Fitting a helical minibinder to a clostridial glycosyl hydrolase

How do you cover a greasy patch of protein without stranding the charges beside it? That is the problem at this site on a glycosyl hydrolase family 32 N-terminal domain-containing protein from Clostridia, where exposed nonpolar side chains lie close to a lysine and an acidic loop. Our structures are computed, not measured, so read every effect on binding as a prediction.

Here is the target: MEEVMHNPNQYKPIPCGVMAGWERVGNEPVFGGAMGTVFDNYVIYEDGIYKMWYSWRPVTCIVYAESTDGRNWTLPKVVLTYDEESEWECSEVSRPTIIHKDGIYHMWYTGHKWCGRHSTSVIGYATSEDGIHWHKYGKPVMVCTQPWEREMIWCPHVIWEEEENKYKMWYSGGATPKAEADAIGYAESEDGINWNKHPNNPVFKPDPNIHWEMYKVSACYVWKQDDWYYMTYLGSDSDMRAANGMARSRDGITGWQRHPDNPVFGECEGEWDCAGVCKVSVLKQEDGYLGWYNGFNHTLEEMGFLVHKGFDFDFPDYGEEREPRRGDGTCCSEINTLY

And here is our starting binder, of 94 residues: SDMALKRKIRREYAIKIWLAGIYVKAKLREAPGDEEKADELFEAFDEEAEELKKDLADELGQVDLPEAIQGELRADVAERLEATREEAEEVAAQ

Predicted starting complex, target first:
Amino acid sequence: MEEVMHNPNQYKPIPCGVMAGWERVGNEPVFGGAMGTVFDNYVIYEDGIYKMWYSWRPVTCIVYAESTDGRNWTLPKVVLTYDEESEWECSEVSRPTIIHKDGIYHMWYTGHKWCGRHSTSVIGYATSEDGIHWHKYGKPVMVCTQPWEREMIWCPHVIWEEEENKYKMWYSGGATPKAEADAIGYAESEDGINWNKHPNNPVFKPDPNIHWEMYKVSACYVWKQDDWYYMTYLGSDSDMRAANGMARSRDGITGWQRHPDNPVFGECEGEWDCAGVCKVSVLKQEDGYLGWYNGFNHTLEEMGFLVHKGFDFDFPDYGEEREPRRGDGTCCSEINTLY
Amino acid sequence: SDMALKRKIRREYAIKIWLAGIYVKAKLREAPGDEEKADELFEAFDEEAEELKKDLADELGQVDLPEAIQGELRADVAERLEATREEAEEVAAQ
């Protein structure tokens, strides 16, 4: 269509700051910096302690730290490393999900082999009694088997669904050595090891009519509240600018309703996270949510902190209109519509 | 092989020590002259160092490696911990 190049509505700017009742906390990252790039965290809260597992780029390993307030973190410990002798995780382990269930910590993670055009990535699994000392399963629990996945899958997000007595995974796929993952798939498992992929994957794809995400969607974080599955997800525009959005679905598979104010988590011009926002992890609290996100700058990724008061994320019911809620105390200056 | 396992274990602990070191040095640089913060950071490093030495001993007790190689691994970890602590002390002195 000739008019696409000249349609001003196609070039809608990415909003600065956060929406939907979320607020950035402070004007500095809560974790990262001189250690180099940290990314794709997973946080749980147990007995007064926030426990975080995250990816660390300089050595391509998984690292652990603790906090009592979600902002000040202890000396980090490397807890999972790649294995040079492995056929599938010889280059990197990263992007963990952790479930602590029945006295056992379970981790699903990404294992990479970086070998130019022969690169692969798959999903690994490990267990631990303390969240620090891990025993790897030793082989992948999920590999590429569906055409949309191409050569690489990564970013497993797993929940335990108590009422259905099963594990549910959303994962990123469609990557190659030359292209990032561009969609999200779904799978189920009774034991966390043997996974059954959805026959109509991917279950979530970029919408070509939504500029901020039109190129790729990936790296989701999924949770249940009431009768909805909610997710945060990474989106990229045609210039590979990264932001994060929200969607919800009744079954976690079909009918994903995108948030009307997406991207809910945008960059903050002139700040430490001025180049974009990637994975956003959330944690339900007694009176709302906490969040941790990967913020970009021109040098590295660092980790920022978010809060959400209450449990209403401003999703409209069918046919309803809701007023946008821009986050209070946002760091952003005016977004220049010319970018 | 015994040499392959030695290299794997050495690398694992070298990485763990390196991360602790760059964290402590970075935090010291963020708060120059703050003696209370420096004391906290060195205490945290020393606690991690003791945990790493314990973890190495436990791991070596579970593998089939010659005692000579086990001794080399323990010495290498101890030397790396000492060198890393000295680097952090130099940063604190600046």
């Amino acid at each position: 269509m000739e008019e696409v190049m000249h349609n001003p509505n196609q070039y809608k700017p990415i909003p600065c700051g956060v929406m939907a009742g979320w607020e950035r906390v402070g004007n500095e990252p809560v974790f990262g910096g001189a250690m180099g790039t940290v990314f794709d965290n997973y946080v749980i809260y147990e007995d007064g302690i926030y426990k975080m597992w995250y990816s660390w780029r300089p050595v391509t390993c998984i690292v652990y730290a603790e906090s009592t307030d979600g902002r000040n973190w202890t000396l980090p410990k490397v807890v999972l490393t790649y294995d040079e002798e492995s056929e599938w995780e010889c280059s990197e382990v990263s992007r963990p999900t952790i479930i602590h269930k029945d006295g056992i910590y379970h981790m699903w993670y990404t294992g990479h082999k970086w070998c130019g055009r022969h690169s692969t990535s798959v999903i690994g699994y490990a267990t631990s009694e303390d969240g620090i000392h891990w025993h790897k399963y030793g082989k992948p629990v999920m590999v590429c088997t569906q055409p949309w996945e191409r050569e690489m899958i990564w970013c497993p997000h797993v929940i335990w669904e108590e009422e259905e007595n099963k594990y549910k995974m959303w994962y990123s796929g469609g990557a190659t050595p030359k292209a990032e993952a561009d969609a999200i798939g779904y799978a189920e498992s009774e034991d966390g090891i043997n996974w059954n992929k959805h026959p109509n994957n991917p279950v979530f794809k970029p919408d070509p009519n939504i500029h901020w995400e039109m190129y790729k969607v990936s790296a989701c974080y999924v949770w249940k509240q009431d009768d909805w599955y909610y997710m945060t997800y990474l989106g990229s525009d045609s210039d590979m600018r990264a932001a994060n959005g929200m969607a919800r679905s009744r079954d976690g598979i079909t009918g994903w309703q995108r948030h009307p104010d997406n991207p809910v988590f945008g960059e903050c011009e002139g700040e430490w996270d001025c180049a974009g926002v990637c994975k956003v992890s959330v944690l339900k609290q007694e009176d709302g949510y906490l969040g941790w996100y990967n913020g970009f700058n021109h040098t590295l990724e660092e980790m920022g902190f978010l809060v959400h008061k209450g449990f209403d994320f401003d999703f409209p019911d069918y046919g309803e209109e809701r007023e946008p809620r821009r986050g209070d105390g946002t760091c952003c200056s005016e977004i220049n519509t010319l970018y | 092989s015994d040499m392959a396992l030695k290299r794997k274990i050495r690398r694992e602990y070298a990485i763990k020590i390196w991360l602790a070191g760059i964290y402590v040095k970075a935090k010291l640089r963020e708060a120059p002259g703050d003696e209370e913060k420096a004391d906290e950071l060195f205490e945290a490093f020393d606690e991690e160092a003791e945990e790493l030495k314990k973890d190495l001993a436990d791991e070596l007790g579970q593998v089939d490696l010659p005692e000579a190689i086990q001794g080399e691994l323990r010495a290498d970890v101890a030397e790396r911990l000492e060198a890393t602590r000295e680097e952090a002390e130099e940063v604190a002195a600046q």

The binder's first helix lies across the target's Met35, Trp56, Val59, Leu75, Pro76 and Val78, with its early turns near the loop bearing Tyr82 and Glu84. Its second helix meets the target's Leu75, Lys77 and His133. Every mutation is in the binder, and each mutant is made from, and compared with, the running best.

Problem. Can you tell whether Glu51Arg affects how the binder binds the target?

Solution. It seems to: predicted binding improves. Glu51, in the second helix, has no lasting contact with the target. Arginine packs against the target's Lys77, and the binder's Glu48 now packs there too. Two positive charges together look unpromising, but the added packing may outweigh the repulsion, with Glu48 perhaps softening it. We keep Arg51.

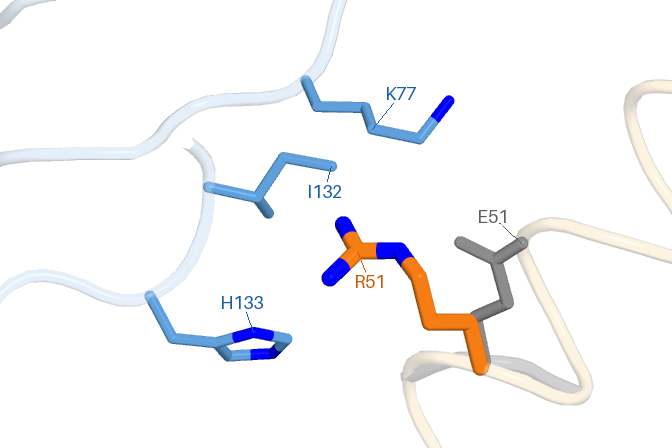
Glu51Arg near the target's Lys77, Ile132 and His133, with the old side chain gray, the new one orange and target residues blue. Throughout, dashed lines are the polar contacts of just the one model drawn; the text counts only contacts that most of the models share.

Problem. After Glu48Val, does the binder bind more or less avidly?

Solution. Far less avidly, the prediction says. Glu48, also in the second helix, packs on the target's Leu75 and Lys77 and forms a salt bridge with that lysine. The mutant yields no reliable pose, so we cannot read valine's contacts. Plausibly a short, branched, uncharged side chain can neither reach as far nor offset the nearby positive charges. Glu48 stays.

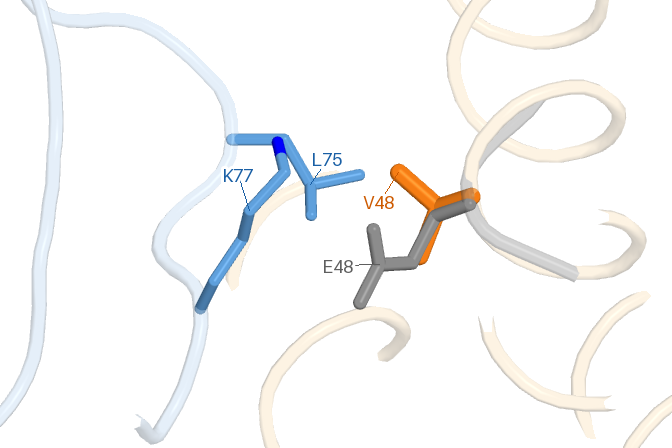
Glu48Val laid onto the earlier pose, beside the target's Leu75 and Lys77.

Problem. How does Glu12Asp stack up against the running best on binding?

Solution. Ahead of it, as modelled. Glu12, in the first helix, makes no persistent contact, whereas aspartate packs on the target's Thr81 and hydrogen-bonds to it. Next door, the binder's Arg11 gains a hydrogen bond to the backbone of the target's Tyr82. The charge is unchanged, so the shorter side chain probably just places its carboxylate better. Asp12 joins Arg51.

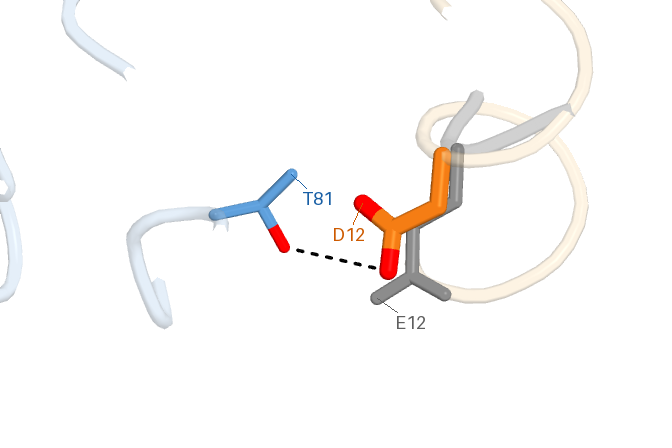
Glu12Asp beside the target's Thr81.

Problem. Does Arg11Lys disrupt the binder's association with the target?

Solution. Yes, association is predicted to suffer. Lysine preserves the packing and hydrogen bond with the target's Tyr82 side chain, and the salt bridge to Glu84, but loses the bond to the Tyr82 backbone. Arginine's broad guanidinium group can donate hydrogen bonds to several partners at once, which may be what this loop needs. We retain Arg11.

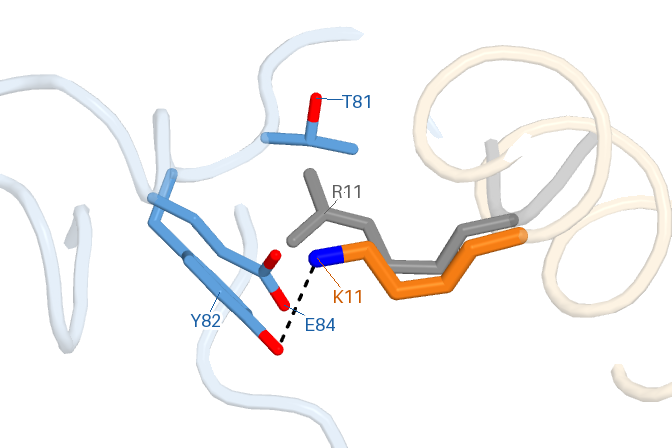
Arg11Lys with the target's Thr81, Tyr82 and Glu84.

Problem. If we make Ala75Glu, do we lose affinity?

Solution. No, computed affinity is about the same. The binder's position 75 lies in the third helix, and neither alanine nor glutamate engages the target from there, so a new charge presumably has little to act on. The running best is unchanged.

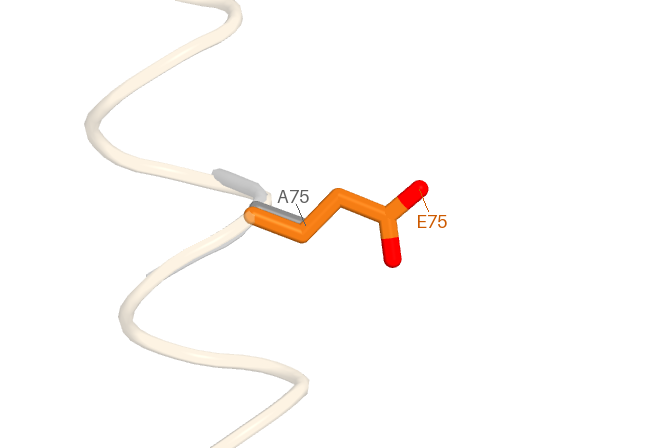
Ala75Glu, with no target residue close enough to draw.

Problem. Does Ala4Ser+Trp18Lys affect how the binder binds?

Solution. It seems to: modelled binding weakens. Both positions are in the first helix. Ala4 only brushes the target's Glu85, and serine adds a hydrogen bond to it. Trp18 rests on the target's Trp56 and Val59, while lysine finds no stable partner, and neighboring contacts rearrange. Uncovering that nonpolar patch could be the cost, but the two mutations come together, so we cannot assign the blame. Neither is kept.

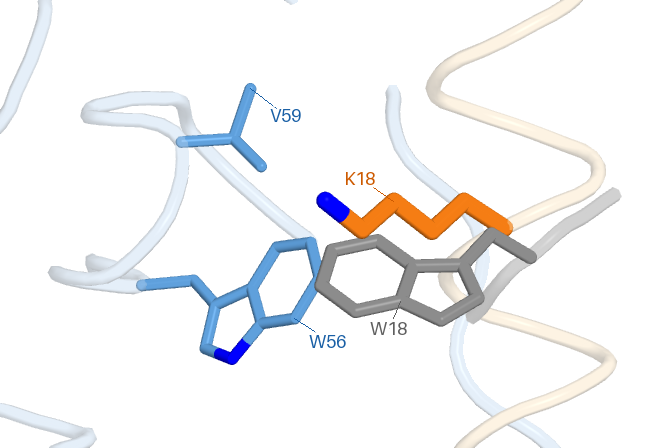
Trp18Lys with the target's Trp56 and Val59.

Problem. With Trp18Arg, is the target bound more or less avidly?

Solution. Apparently neither; predicted binding looks unchanged. Arginine only grazes the target's Trp56, Pro58 and Val59, giving up tryptophan's packing. Elsewhere, the binder's Arg7 gains a salt bridge to the target's Glu85, and its Lys16 a hydrogen bond to the Val78 backbone, which may compensate. So the aromatic ring appears dispensable, but with no gain, the running best keeps Trp18.

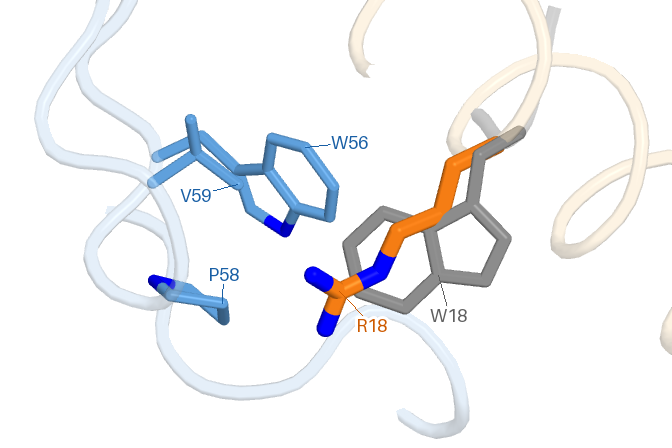
Trp18Arg with the target's Trp56, Pro58 and Val59.

Problem. Where does Ala20Trp stand against the running best?

Solution. Far behind it in predicted binding. Ala20, in the first helix, sits against the target's Leu75. Tryptophan reaches both Leu75 and Pro76, but the binder's Tyr23 and Glu48 lose their packing on Leu75, and Tyr23 loses its hydrogen bond to the target's Trp73 backbone. The large ring seems to crowd out its neighbors. Ala20 remains.

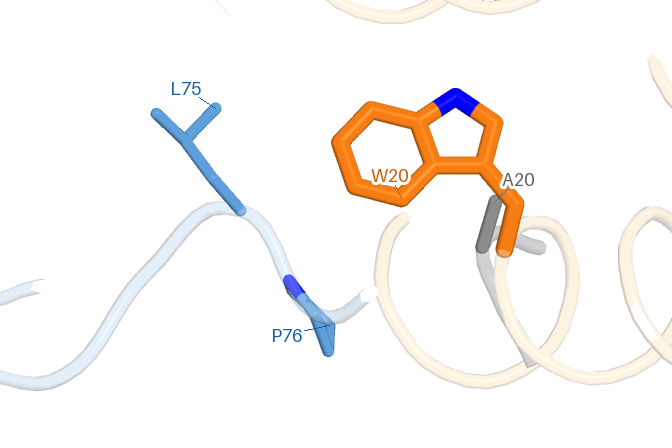
Ala20Trp against the target's Leu75 and Pro76.

Problem. Does Lys16Leu+Val24Ala disrupt association?

Solution. Yes, severely, according to the prediction. In the first helix, Lys16 packs on the target's Val78, and Val24 just skims its Leu75. Leucine beside a valine sounds reasonable, yet no trustworthy pose emerges. The contacts cannot explain the loss or tell us which mutation causes it. We discard both.

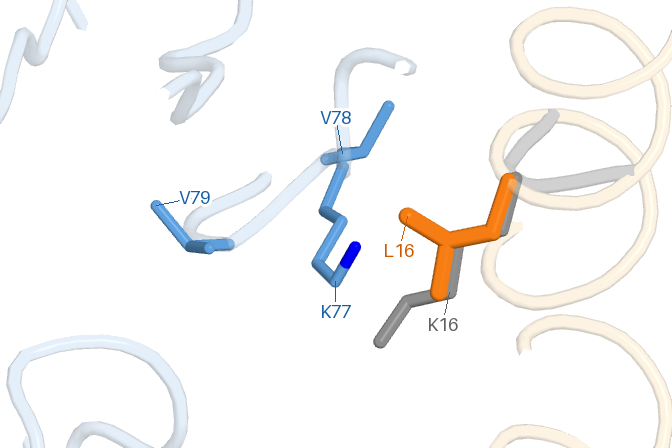
Lys16Leu laid onto the earlier pose, near the target's Lys77, Val78 and Val79.

Problem. Do we lose affinity if we make Ile22Val+Asp55Glu?

Solution. Yes, computed affinity falls steeply. Ile22, in the first helix, packs on the target's Ala34 and Met35; the smaller valine reaches only Met35. In the second helix, Glu55 keeps Asp55's packing and hydrogen bond with the target's His133. Such modest contact changes hardly explain so large a drop, and either mutation could be responsible. Both are dropped.

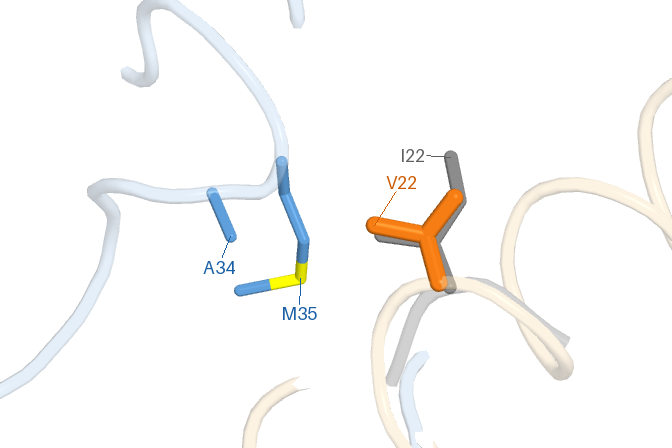
Ile22Val beside the target's Ala34 and Met35.

Problem. Can you tell whether Arg51Lys affects binding?

Solution. It seems to: predicted binding weakens greatly. Arg51 packs on the target's Lys77, but with lysine the binder has no dependable pose. Positive charge alone is evidently insufficient. Perhaps a flat guanidinium, with its charge spread out, can lie against Lys77 where a compact ammonium group is repelled. Arg51 stays.

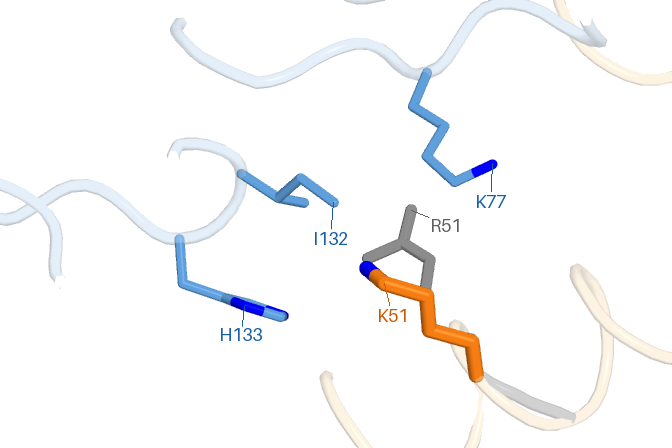
Arg51Lys laid onto the earlier pose, near the target's Lys77, Ile132 and His133.

Problem. After Ile22Phe, does the binder hold on more or less avidly?

Solution. Much less avidly, by prediction. Isoleucine's packing on the target's Ala34 and Met35 gives way to a complex too uncertain to interpret. A rigid ring may simply not fit against this loop. We keep Ile22.

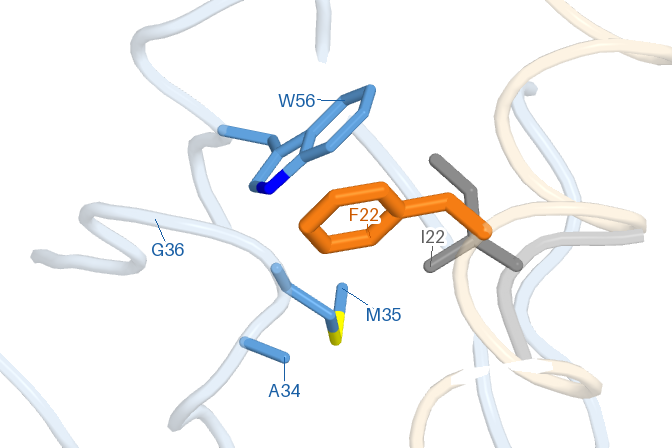
Ile22Phe near the target's Ala34, Met35, Gly36 and Trp56.

Problem. How does Trp18Arg+Leu19Gly stack up against the running best?

Solution. Ahead of it in modelled binding. Leu19, in the first helix, packs on the target's Met35, Trp56, Val63 and Pro76, while glycine scarcely meets Trp56 and Val59. Arg18 trades tryptophan's packing for a hydrogen bond to the target's Pro58 backbone. The binder's Ile15 gains the target's Cys61 and Arg11 packs on Glu84, although Ala20 leaves Leu75 and Tyr23 lets go of Trp73 and Thr74.

Since Trp18Arg alone is level, the gain points to Leu19Gly, at least alongside Arg18. Glycine usually destabilizes a helix, but removing the leucine may let this one settle differently and bring arginine to the backbone. We keep both.

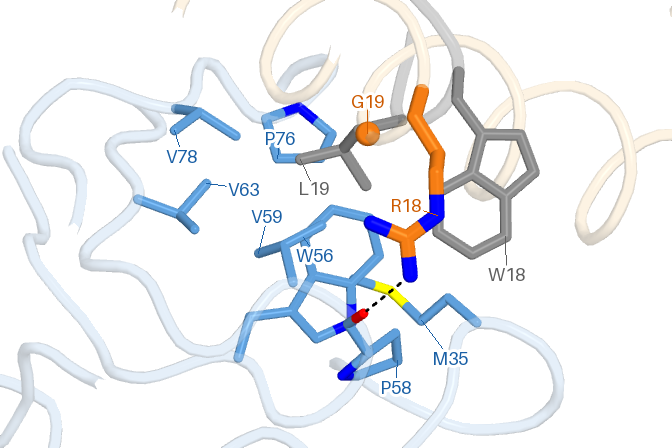
Trp18Arg+Leu19Gly with the target's Met35, Trp56, Pro58, Val59, Val63, Pro76 and Val78.

Problem. Does Arg11Ser+Lys16Val disrupt association with the target?

Solution. Yes, association is predicted to be heavily disrupted. Arg11 packs on the target's Tyr82 and Glu84 and bonds to the Tyr82 backbone; serine merely brushes Glu84. Val16 still packs on the target's Val78, as lysine does, but the binder's Ile15 loses Cys61 and its Glu48 loses Leu75. Losing arginine is a plausible cause, given Arg11Lys, though valine may contribute. Neither is kept.

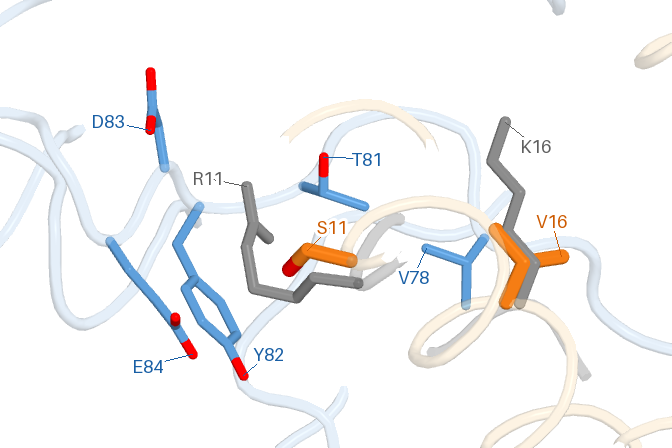
Arg11Ser+Lys16Val with the target's Val78, Thr81, Tyr82, Asp83 and Glu84.

The overall best carries Glu12Asp+Trp18Arg+Leu19Gly+Glu51Arg. It is predicted to bind far better than the starting design, with a confidently modelled interface.

Its sequence is: SDMALKRKIRRDYAIKIRGAGIYVKAKLREAPGDEEKADELFEAFDEEAERLKKDLADELGQVDLPEAIQGELRADVAERLEATREEAEEVAAQ

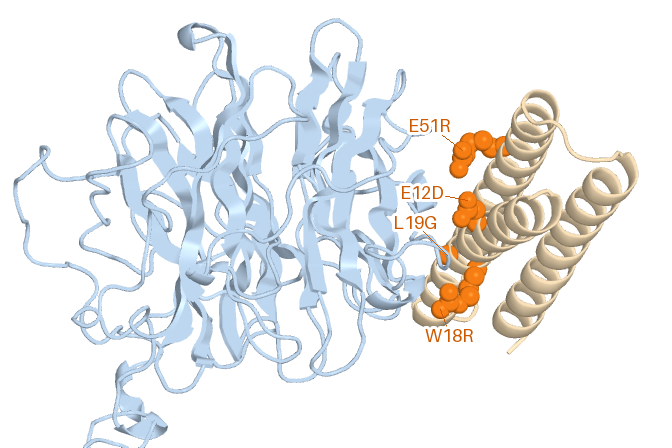
The final complex, with the target pale blue, the binder pale orange and the side chains that differ from the start as orange spheres.

So what does this target want? Along the binder's first helix, the predictions favor arginine at 11 and the short acid aspartate at 12, bonding to the target's Tyr82 backbone and Thr81, with Arg7 paired to the target's Glu85. Nonpolar packing comes from the binder's Ile15 around the target's Val59, Cys61 and Val78, Ile22 on Trp56, and Tyr23 on Met35, Leu75 and Pro76. Between them, the predictions favor little bulk at 19 and 20, with Arg18 reaching the target's Pro58 backbone. In the second helix, they favor Glu48 against the target's Leu75 and Arg51 against Lys77, while Asp55 bonds to His133.

They disfavor lysine in place of arginine at 11 or 51, large rings at 20 or 22, and valine at 48. Replacing Lys16, or shortening Ile22 while lengthening Asp55, also looks risky, though that evidence comes only from double mutants.